# Designing a nanobody against a MarR family regulator

Let's start with the two chains, both numbered straight along the sequence rather than by an antibody scheme.

Target, a MarR family transcriptional regulator from a Chloroflexota bacterium (possibly one domain of it): MPGQMYDPAIQRAVLEKLARWRQLPEGDLIGMLSPVERLRYRPEALDDLEWDGLIVARDAGDERVVSITEAGEAWLRQRGGIQSEGGGAA

Starting binder, a nanobody (VHH): QVQLQESGGGLVQPGGSLRLSCAASGFTVSTVAMGWFRQAPGKEREFVAASYVNLGFTNYADSVKGRFTISTDNAKNTVYLQMNSLNSGDTAVYYCAANIGGRGRWLFIEGYNYWGQGTQVTVSS

Backbone model:
């Protein structure tokens, strides 16, 4: 793979949206990113997150619908330093 | 011809309940994203709830989560919004919307290309 950056800030932003909404089509997910985050976002970010087991993606026609996993929620808790009771599940 | 027609709006006291209906024709409601939006006087139209039955998708705005429930009767091709524990902040015109052939923007107004005319809900003290 030619020099592609795995961006932890985008990974975190995506997981935060999915923790709040549980599942989203990719279009809604992208639409919820800040302008700076949208410029850095690449579709491969979801492939990387799924490879790491932090999300599950499924086809919904021409869209991907993505959901956070228990591992994805745990990833946010460790990075946030907060237990699950309010940090990422709301 | 795609048509959406809301009904069930009215005047209700705080703490009360209403059920809105959205009767659809020209397409099958379970095969697309269906949404409820509302617009209070002087405010922008805002997301309330959305579902996509065949994909098992359901989501709510934070301000209504736990009080409102979106549901669907496939035999009647009708989408419902059950609104409980209503308060004055829920006063608005409520719109039913459909994303037919559109992109995956189901939580945003710009993702919906078909709209009903709206039904007024008024929560008065």
């Amino acid at each position: 793979m030619p020099g592609q950056m795995y961006d932890p800030a985008i990974q975190r932003a995506v997981l935060e949206k999915l923790a709040r909404w549980r599942q989203l089509p990719e279009g809604d997910l992208i639409g919820m990113l800040s302008p700076v985050e949208r410029l850095r976002y690449r579709p491969e970010a979801l492939d990387d997150l799924e490879w790491d087991g932090l999300i599950v993606a499924r086809d919904a026609g021409d869209e991907r619908v993505v959901s956070i996993t228990e591992a994805g929620e745990a990833w946010l808790r460790q990075r946030g330093g907060i237990q699950s009771e309010g940090g990422g599940a709301a | 011809q795609v048509q959406l027609q809301e009904s069930g709006g009215g005047l209700v006291q705080p703490g009360g309940s209403l059920r809105l209906s959205c009767a659809a024709s020209g397409f099958t409601v379970s095969t697309v994203a269906m949404g409820w939006f509302r617009q209070a006087p002087g405010k922008e139209r805002e997301f309330v709830a959305a579902s996509y039955v065949n994909l098992g998708f359901t989501n709510y705005a934070d301000s209504v989560k736990g009080r409102f429930t979106i549901s669907t009767d496939n035999a009647k091709n009708t989408v419902y919004l059950q609104m409980n524990s209503l308060n004055s902040g829920d006063t608005a015109v409520y719109y039913c919307a459909a994303n037919i052939g559109g992109r995956g923007r189901w939580l945003f107004i710009e993702g919906y290309n078909y709209w009903g005319q709206g039904t007024q809900v008024t929560v008065s003290s």

## The site

The structures here are computed, and so is every verdict on binding; no experiment stands behind any of them.

The modelled site on the target has a greasy part, with Trp21, Leu24, Pro25, Ala60 and Val65, and a charged part, with Asp28, Asp62 and Glu63 as acids and Arg20 and Arg58 as bases. The starting nanobody meets it mainly with CDR2 and CDR3. From the framework, its own Asp62 forms a salt bridge with the target's Arg20.

## Asp28, Ala60 and Val65

The first candidate carries T31S, G101P and R105L together, and it is disfavored by the calculation. Binder residues 31 (CDR1) and 101 (CDR3) have no steady target contact before or after. Arg105, in CDR3, does: its side chain hydrogen-bonds to the backbone of Gly27, packs there, and forms a salt bridge with Asp28. Leu105 keeps only a backbone hydrogen bond to Asp28, and neighboring Gly104 loses its own. Leucine has no charge to offer Asp28, which may be part of the cost, though the changes came together. The starting nanobody remains the working design.

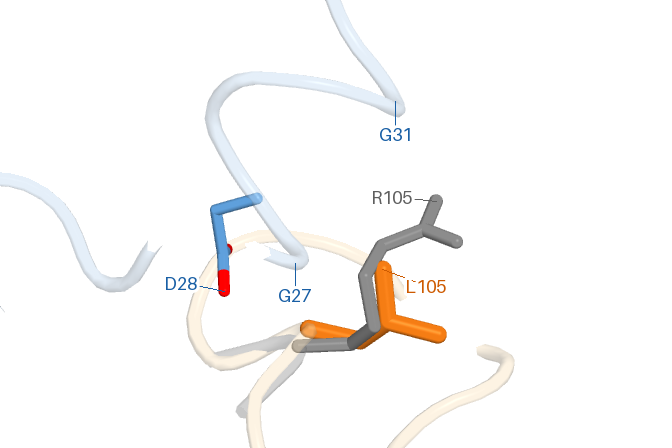
Close-up of R105L, old side chain gray and new one orange, with the target's Gly27, Asp28 and Gly31 in blue. Here and below, any dashes link polar atoms that lie close in one sampled model; the text counts only contacts that most of the models share.

Next comes L55D alone, and predicted binding is far weaker. Leu55, in CDR2, makes a backbone hydrogen bond to the target's Arg58 and rests its side chain on Ala60. With aspartate, the model finds no placement it can trust, so there are no new contacts to read. A likely reason is that a charged side chain is a poor partner for Ala60. The change is dropped.

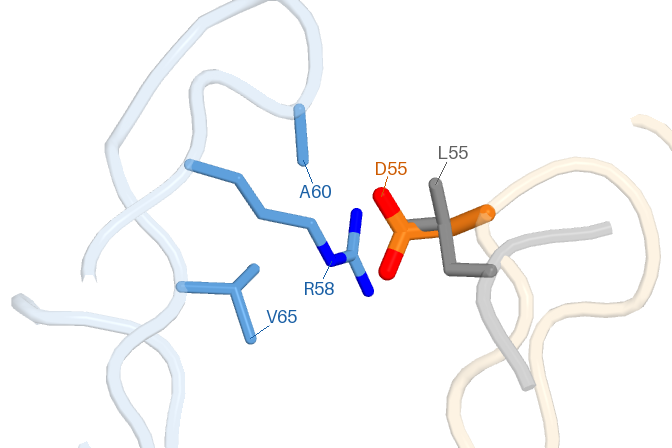
Close-up of L55D, with the target's Arg58, Ala60 and Val65.

W106F, again a single change, also makes the modelled interaction much weaker. Trp106 sits in CDR3, packed against the target's Pro25 and Val65, with a backbone hydrogen bond to Asp28. The phenylalanine version has no dependable modelled placement. Phenylalanine is aromatic too, but smaller, so it may fill this greasy patch less well. Tryptophan stays.

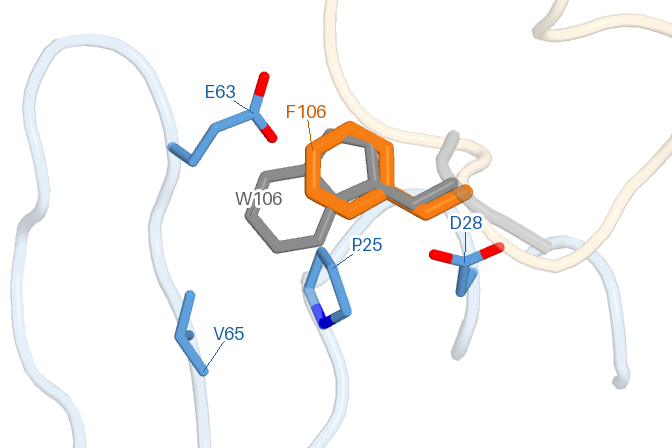
Close-up of W106F, with the target's Pro25, Asp28, Glu63 and Val65.

## From Gln23 to Glu63

The next candidate pairs G56S in CDR2 with F108V in CDR3, and the calculation favors it. Residue 56 only grazes Gln23, as glycine or as serine. Phe108 packs against the target's Asp28, Gly31 and Met32, while Val108 merely brushes Asp28. Contact is lost, yet predicted binding is stronger, so the contacts do not explain the gain, nor can it be assigned to either change. Both are carried forward: the working design now has Ser56 and Val108.

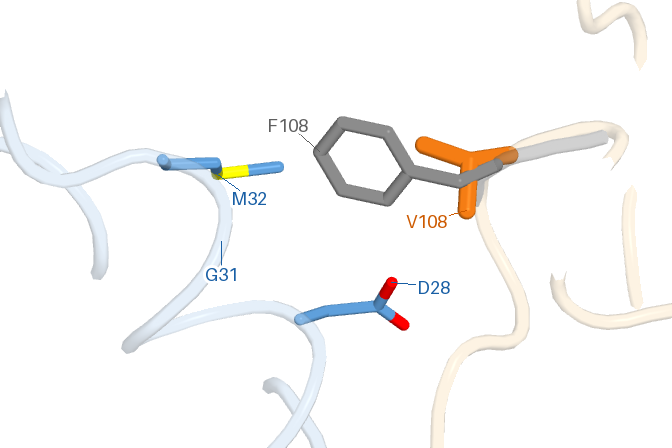
Close-up of F108V, with the target's Asp28, Gly31 and Met32.

On that background, G104R alone is disfavored. Gly104, in CDR3, uses its backbone to hydrogen-bond with Asp28 and Glu63. Arg104 instead forms salt bridges with the target's Asp62 and Glu63 and packs on Glu63, and the backbone bonds are gone. The new charge pairing is sensible chemistry, so these contacts do not settle why the prediction gets worse. Glycine is kept.

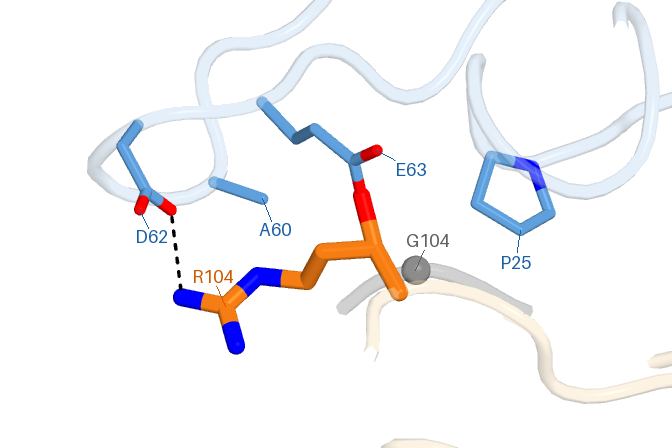
Close-up of G104R, with the target's Pro25, Ala60, Asp62 and Glu63.

N59K and G104V arrive together, and the modelled interaction becomes far weaker. Asn59, in CDR2, hydrogen-bonds through its side chain to the backbone of the target's Trp21 and Gln23, and packs on Trp21. Gly104 holds the backbone bonds just described. The model cannot place this variant reliably. Lysine lacks asparagine's amide, which may matter at 59, but the pair cannot be separated. Neither change is kept.

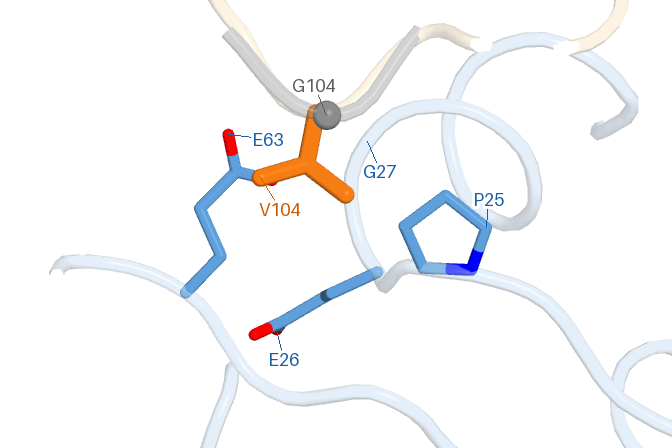
Close-up of G104V, laid onto the earlier design's pose, with the target's Pro25, Glu26, Gly27 and Glu63.

A candidate with F57Y, N59D and G104F is likewise strongly disfavored. In the working design, Phe57 of CDR2 packs on Gln23 and Pro25, beside the roles of Asn59 and Gly104 we have seen. Again no trustworthy arrangement emerges. Aspartate also gives up the amide at 59, and tyrosine brings a polar hydroxyl toward Pro25; either could contribute, and nothing here tells them apart. The working design is unchanged.

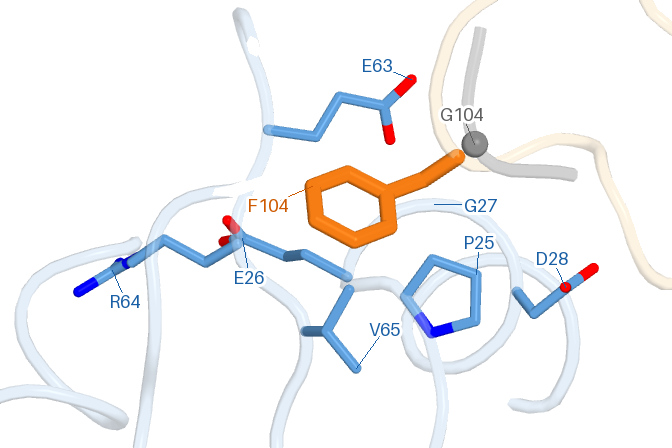
Close-up of G104F, laid onto the earlier design's pose, with the target's Pro25, Glu26, Gly27, Asp28, Glu63, Arg64 and Val65.

Then T58I, R103N and R105N are tried at once, and predicted binding drops sharply. Thr58, in CDR2, has only a light touch on Gln23. In CDR3, Arg103 lies lightly against Glu63, and Arg105 holds Gly27 and Asp28. The variant's placement is too uncertain to interpret. Replacing both arginines removes positive charge facing an acidic surface, a plausible cost. The arginines stay, as does Thr58.

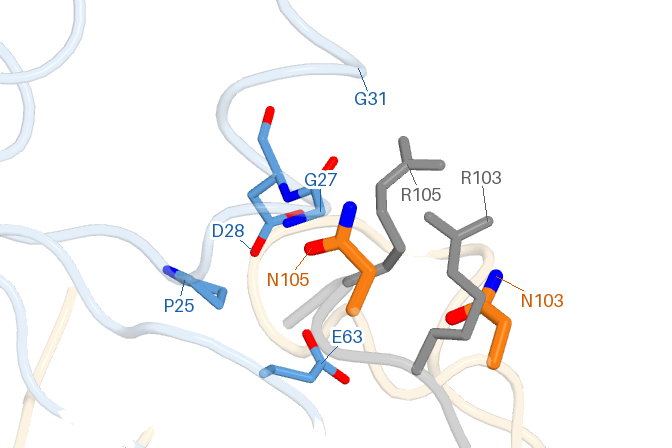
Close-up of R105N and R103N, laid onto the earlier design's pose, with the target's Pro25, Gly27, Asp28, Gly31 and Glu63.

## Arg58, Ala60 and the acidic loop

L55I and L107K form the next candidate, which is strongly disfavored. Leu107, in CDR3, packs on the target's Trp21, Leu24 and Asp28 and makes a backbone hydrogen bond to Asp28. Here the binder moves to a different location: Ile55 lies against Ala71, Ala74 and Trp75, and Lys107 against Trp51. Lysine's charge suits the greasy Trp21 and Leu24 poorly, which may help explain the move. The working design keeps both leucines.

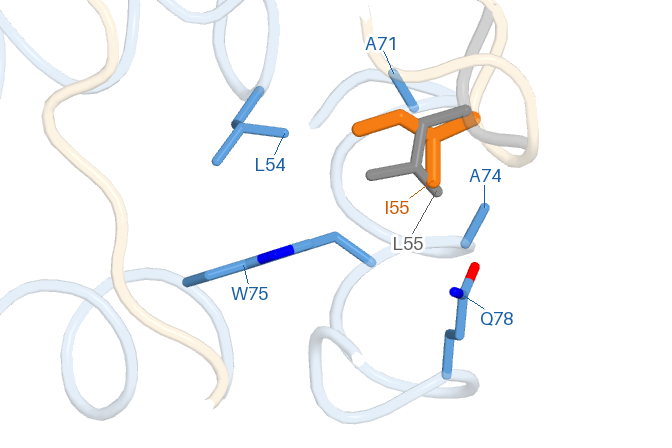
Close-up of L55I, with the old binder laid onto the new pose and the target's Leu54, Ala71, Ala74, Trp75 and Gln78.

L55I now appears by itself, and this time the calculation favors it. Ile55 keeps the backbone hydrogen bond to Arg58 and the packing on Ala60, just as leucine had them. The listed contacts therefore give no reason for the gain. The result does inform the previous candidate, whose trouble points to L107K or to the combination. Ile55 joins the working design, alongside Ser56 and Val108.

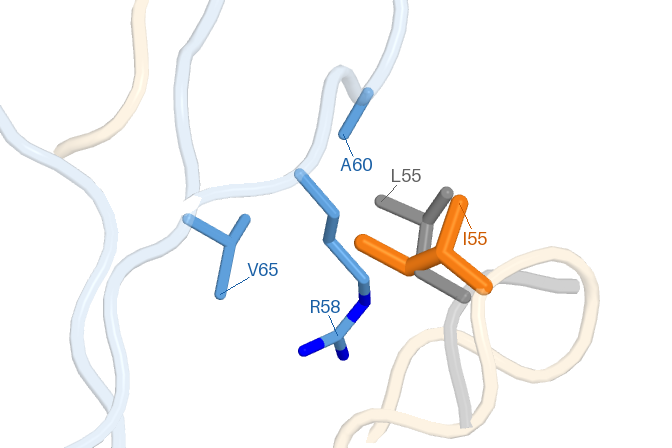
Close-up of L55I, with the target's Arg58, Ala60 and Val65.

With G104N and L107T, the modelled interaction is much weaker. Gly104 gives up its place between Asp28 and Glu63, and Leu107 its packing on Trp21, Leu24 and Asp28, with no reliable new placement to compare. Threonine is smaller and more polar than leucine, so it may suit the greasy side less well, but the two changes are not isolated. Both are set aside.

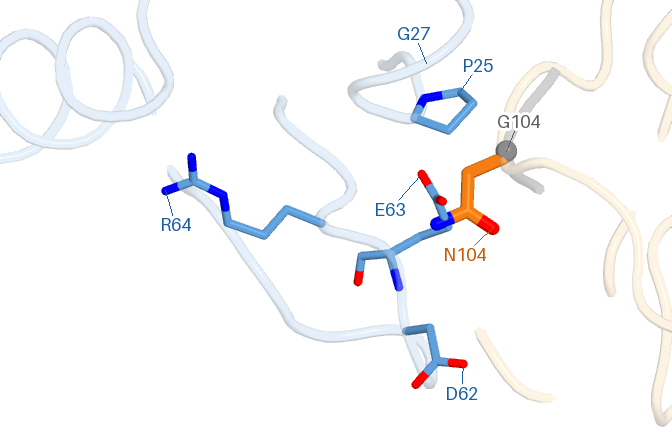
Close-up of G104N, laid onto the earlier design's pose, with the target's Pro25, Gly27, Asp62, Glu63 and Arg64.

G104R returns alone, now beside Ile55, and is strongly disfavored. Arg104's side chain hydrogen-bonds to the backbone of the target's Asp62, and packs on and forms a salt bridge with Glu63. Arg105 gains packing on Asp28. Glycine's backbone bonds to Asp28 and Glu63 are lost, but the contacts as a whole still do not account for so large a drop. Gly104 remains.

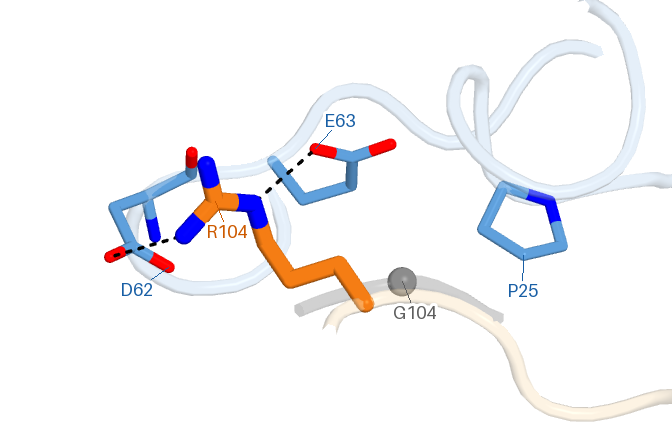
Close-up of G104R, with the target's Pro25, Asp62 and Glu63.

## Trp21, Pro25 and the acidic edge

R103I with L107V makes predicted binding weaker. Val107 keeps leucine's packing on Trp21, Leu24 and Asp28 and its backbone bond to Asp28. Arg103, which forms a salt bridge with Glu63 in the working design, becomes an isoleucine with no steady contact. Arg105 does gain packing on Asp28. The lost charge pair is the likelier cost, though the changes were not tested apart. Neither is adopted.

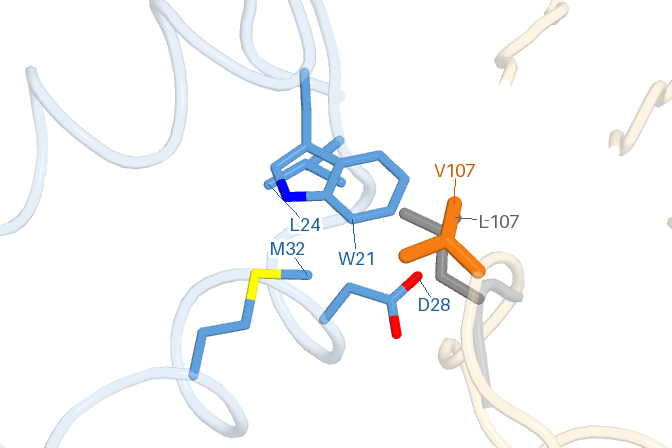
Close-up of L107V, with the target's Trp21, Leu24, Asp28 and Met32.

N59Q, a single change, is disfavored. Gln59 keeps the side-chain hydrogen bonds to the backbone of Trp21 and Gln23, and even adds packing on Trp21. On contacts alone it looks at least as good as asparagine, so the reason lies outside what we can see. Asn59 holds its place.

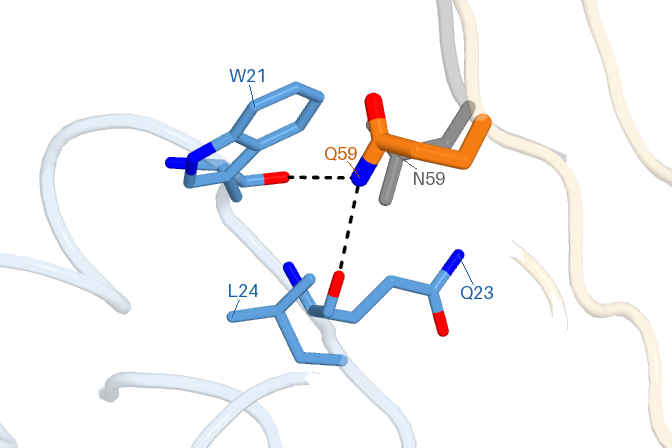
Close-up of N59Q, with the target's Trp21, Gln23 and Leu24.

S56G, W106F and I109A come as a trio, and the calculation strongly disfavors them. Ser56 only skims Gln23 and Arg58, and Ile109, in CDR3, has no steady contact. Trp106 is the substantial one, packed on Pro25 and Val65. No dependable placement results. The smaller ring at 106 is a reasonable suspect, since W106F did badly alone on the starting design, but this trio does not prove it. The working design stands.

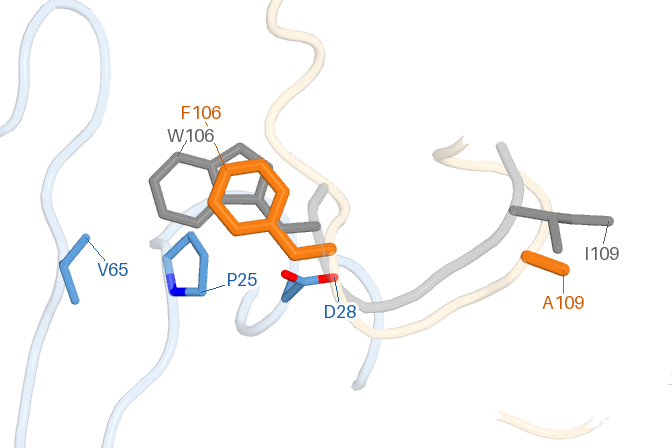
Close-up of W106F and I109A, with the target's Pro25, Asp28 and Val65.

G104Y, L107F and V108F put three aromatic rings side by side in CDR3, and the modelled interaction gets far weaker. Gly104 and Leu107 give up the contacts already described, and Val108, which only grazes Asp28, reverts to the starting phenylalanine. The model offers no secure placement. So much added bulk may be hard to fit, but no single change can be blamed. All are discarded.

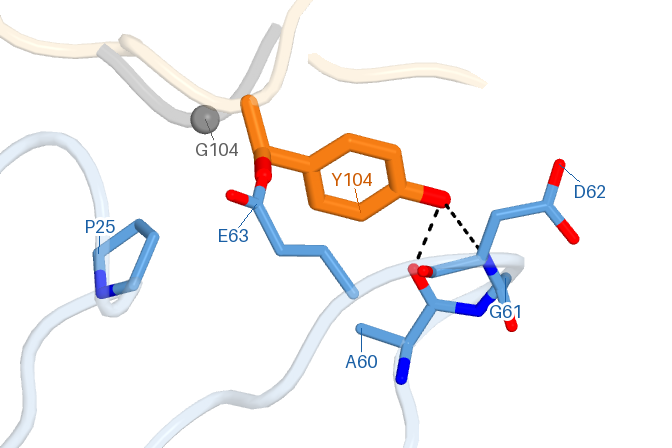
Close-up of G104Y, with the target's Pro25, Ala60, Gly61, Asp62 and Glu63.

R105F, on its own, leaves predicted binding much weaker. Phe105 still packs on Gly27 and gains a backbone hydrogen bond to Asp28. What disappears is arginine's side-chain hydrogen bond to the backbone of Gly27 and its salt bridge with Asp28, along with Gly104's backbone bond to Asp28. An uncharged ring cannot replace the charge pairing, which probably matters here. Arg105 is retained.

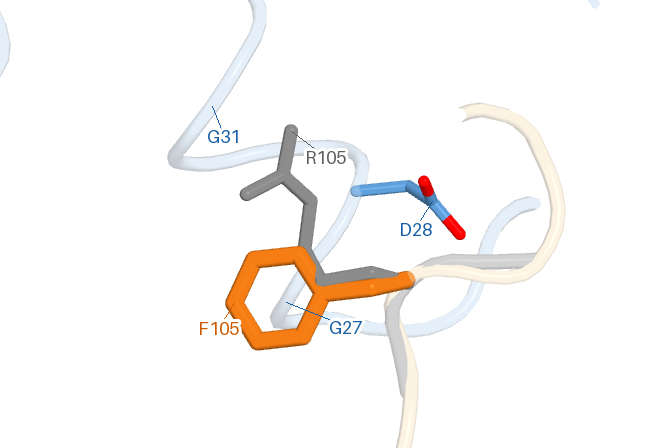
Close-up of R105F, with the target's Gly27, Asp28 and Gly31.

The next candidate combines S56G, N59Q and G104R, and it is favored by the calculation. Residue 56 still only skims Gln23 and Arg58. Gln59 keeps its hydrogen bonds to the backbone of Trp21 and Gln23 and packs on Trp21. Arg104 forms salt bridges with the target's Glu26 and Glu63, hydrogen-bonds to the backbone of Asp62, and packs on Asp62 and Glu63, in place of glycine's backbone bonds.

The surroundings shift too: Ile55 trades Ala60 for Val65, Phe57 also reaches Val65, the binder's Lys65 packs on Trp21, and Leu107 leaves Trp21. The wider charge pairing may help, but N59Q and G104R were each disfavored alone on earlier backgrounds, so the credit belongs to no single change. All three are carried forward.

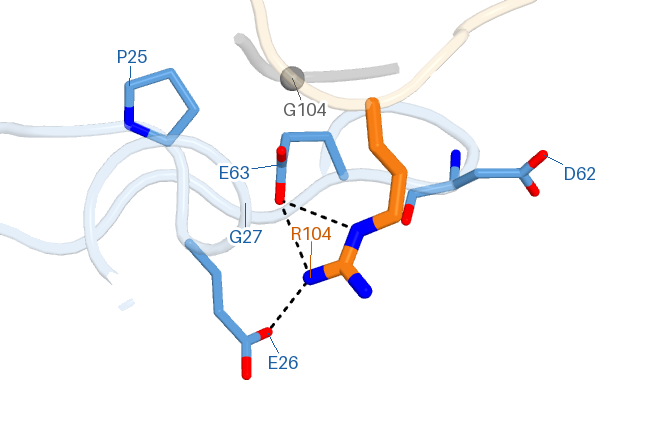
Close-up of G104R, with the target's Pro25, Glu26, Gly27, Asp62 and Glu63.

## The finished complex

That candidate is the overall best, with predicted binding far stronger than the starting design's. It differs from the start by L55I, N59Q, G104R and F108V; position 56 is glycine again.

Final binder: QVQLQESGGGLVQPGGSLRLSCAASGFTVSTVAMGWFRQAPGKEREFVAASYVNIGFTQYADSVKGRFTISTDNAKNTVYLQMNSLNSGDTAVYYCAANIGGRRRWLVIEGYNYWGQGTQVTVSS

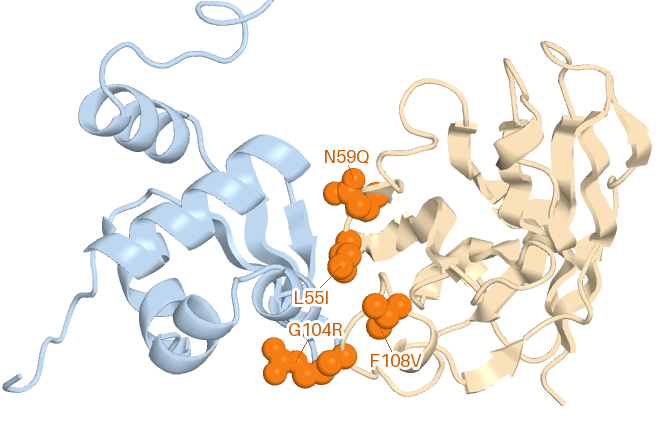
The whole final complex, target pale blue and binder pale orange, with the side chains that differ from the start as orange spheres.

## What this target wants from a binder

The predictions favor a greasy center flanked by positive charge. At 106, keep tryptophan for Pro25 and Val65: phenylalanine did badly alone and again in a trio. At 105, keep arginine for Asp28 and Gly27. Phenylalanine failed there alone, and leucine and asparagine failed in combinations.

In CDR2, position 55 favors an aliphatic side chain, isoleucine over leucine, and aspartate is one to avoid. Position 59 favors a side-chain amide that reaches the backbone of Trp21 and Gln23. Asparagine and glutamine both manage this, and which is better depends on the background; lysine and aspartate appeared only in losing combinations. Phe57 is worth keeping, though tyrosine was never tested alone.

Position 104 is the subtle one. Glycine served well until arginine, disfavored twice alone, succeeded alongside N59Q and S56G. Valine, phenylalanine, asparagine and tyrosine all sat in losing combinations. Leucine at 107 is the cautious choice, since lysine, threonine, valine and phenylalanine fared no better in company. Arg103 probably helps by facing Glu63, but that was never isolated. Valine at 108 came in with a winning pair, so its own value is unproven.

In short, the calculation favors arginine toward the acids, snug greasy side chains toward Pro25, Ala60 and Val65, and an amide beside Trp21. It argues against placing an acid at 55 or giving up the charge at 105. It also suggests retesting a rejected change when its neighbors change, because a verdict reached on one background may not hold on another.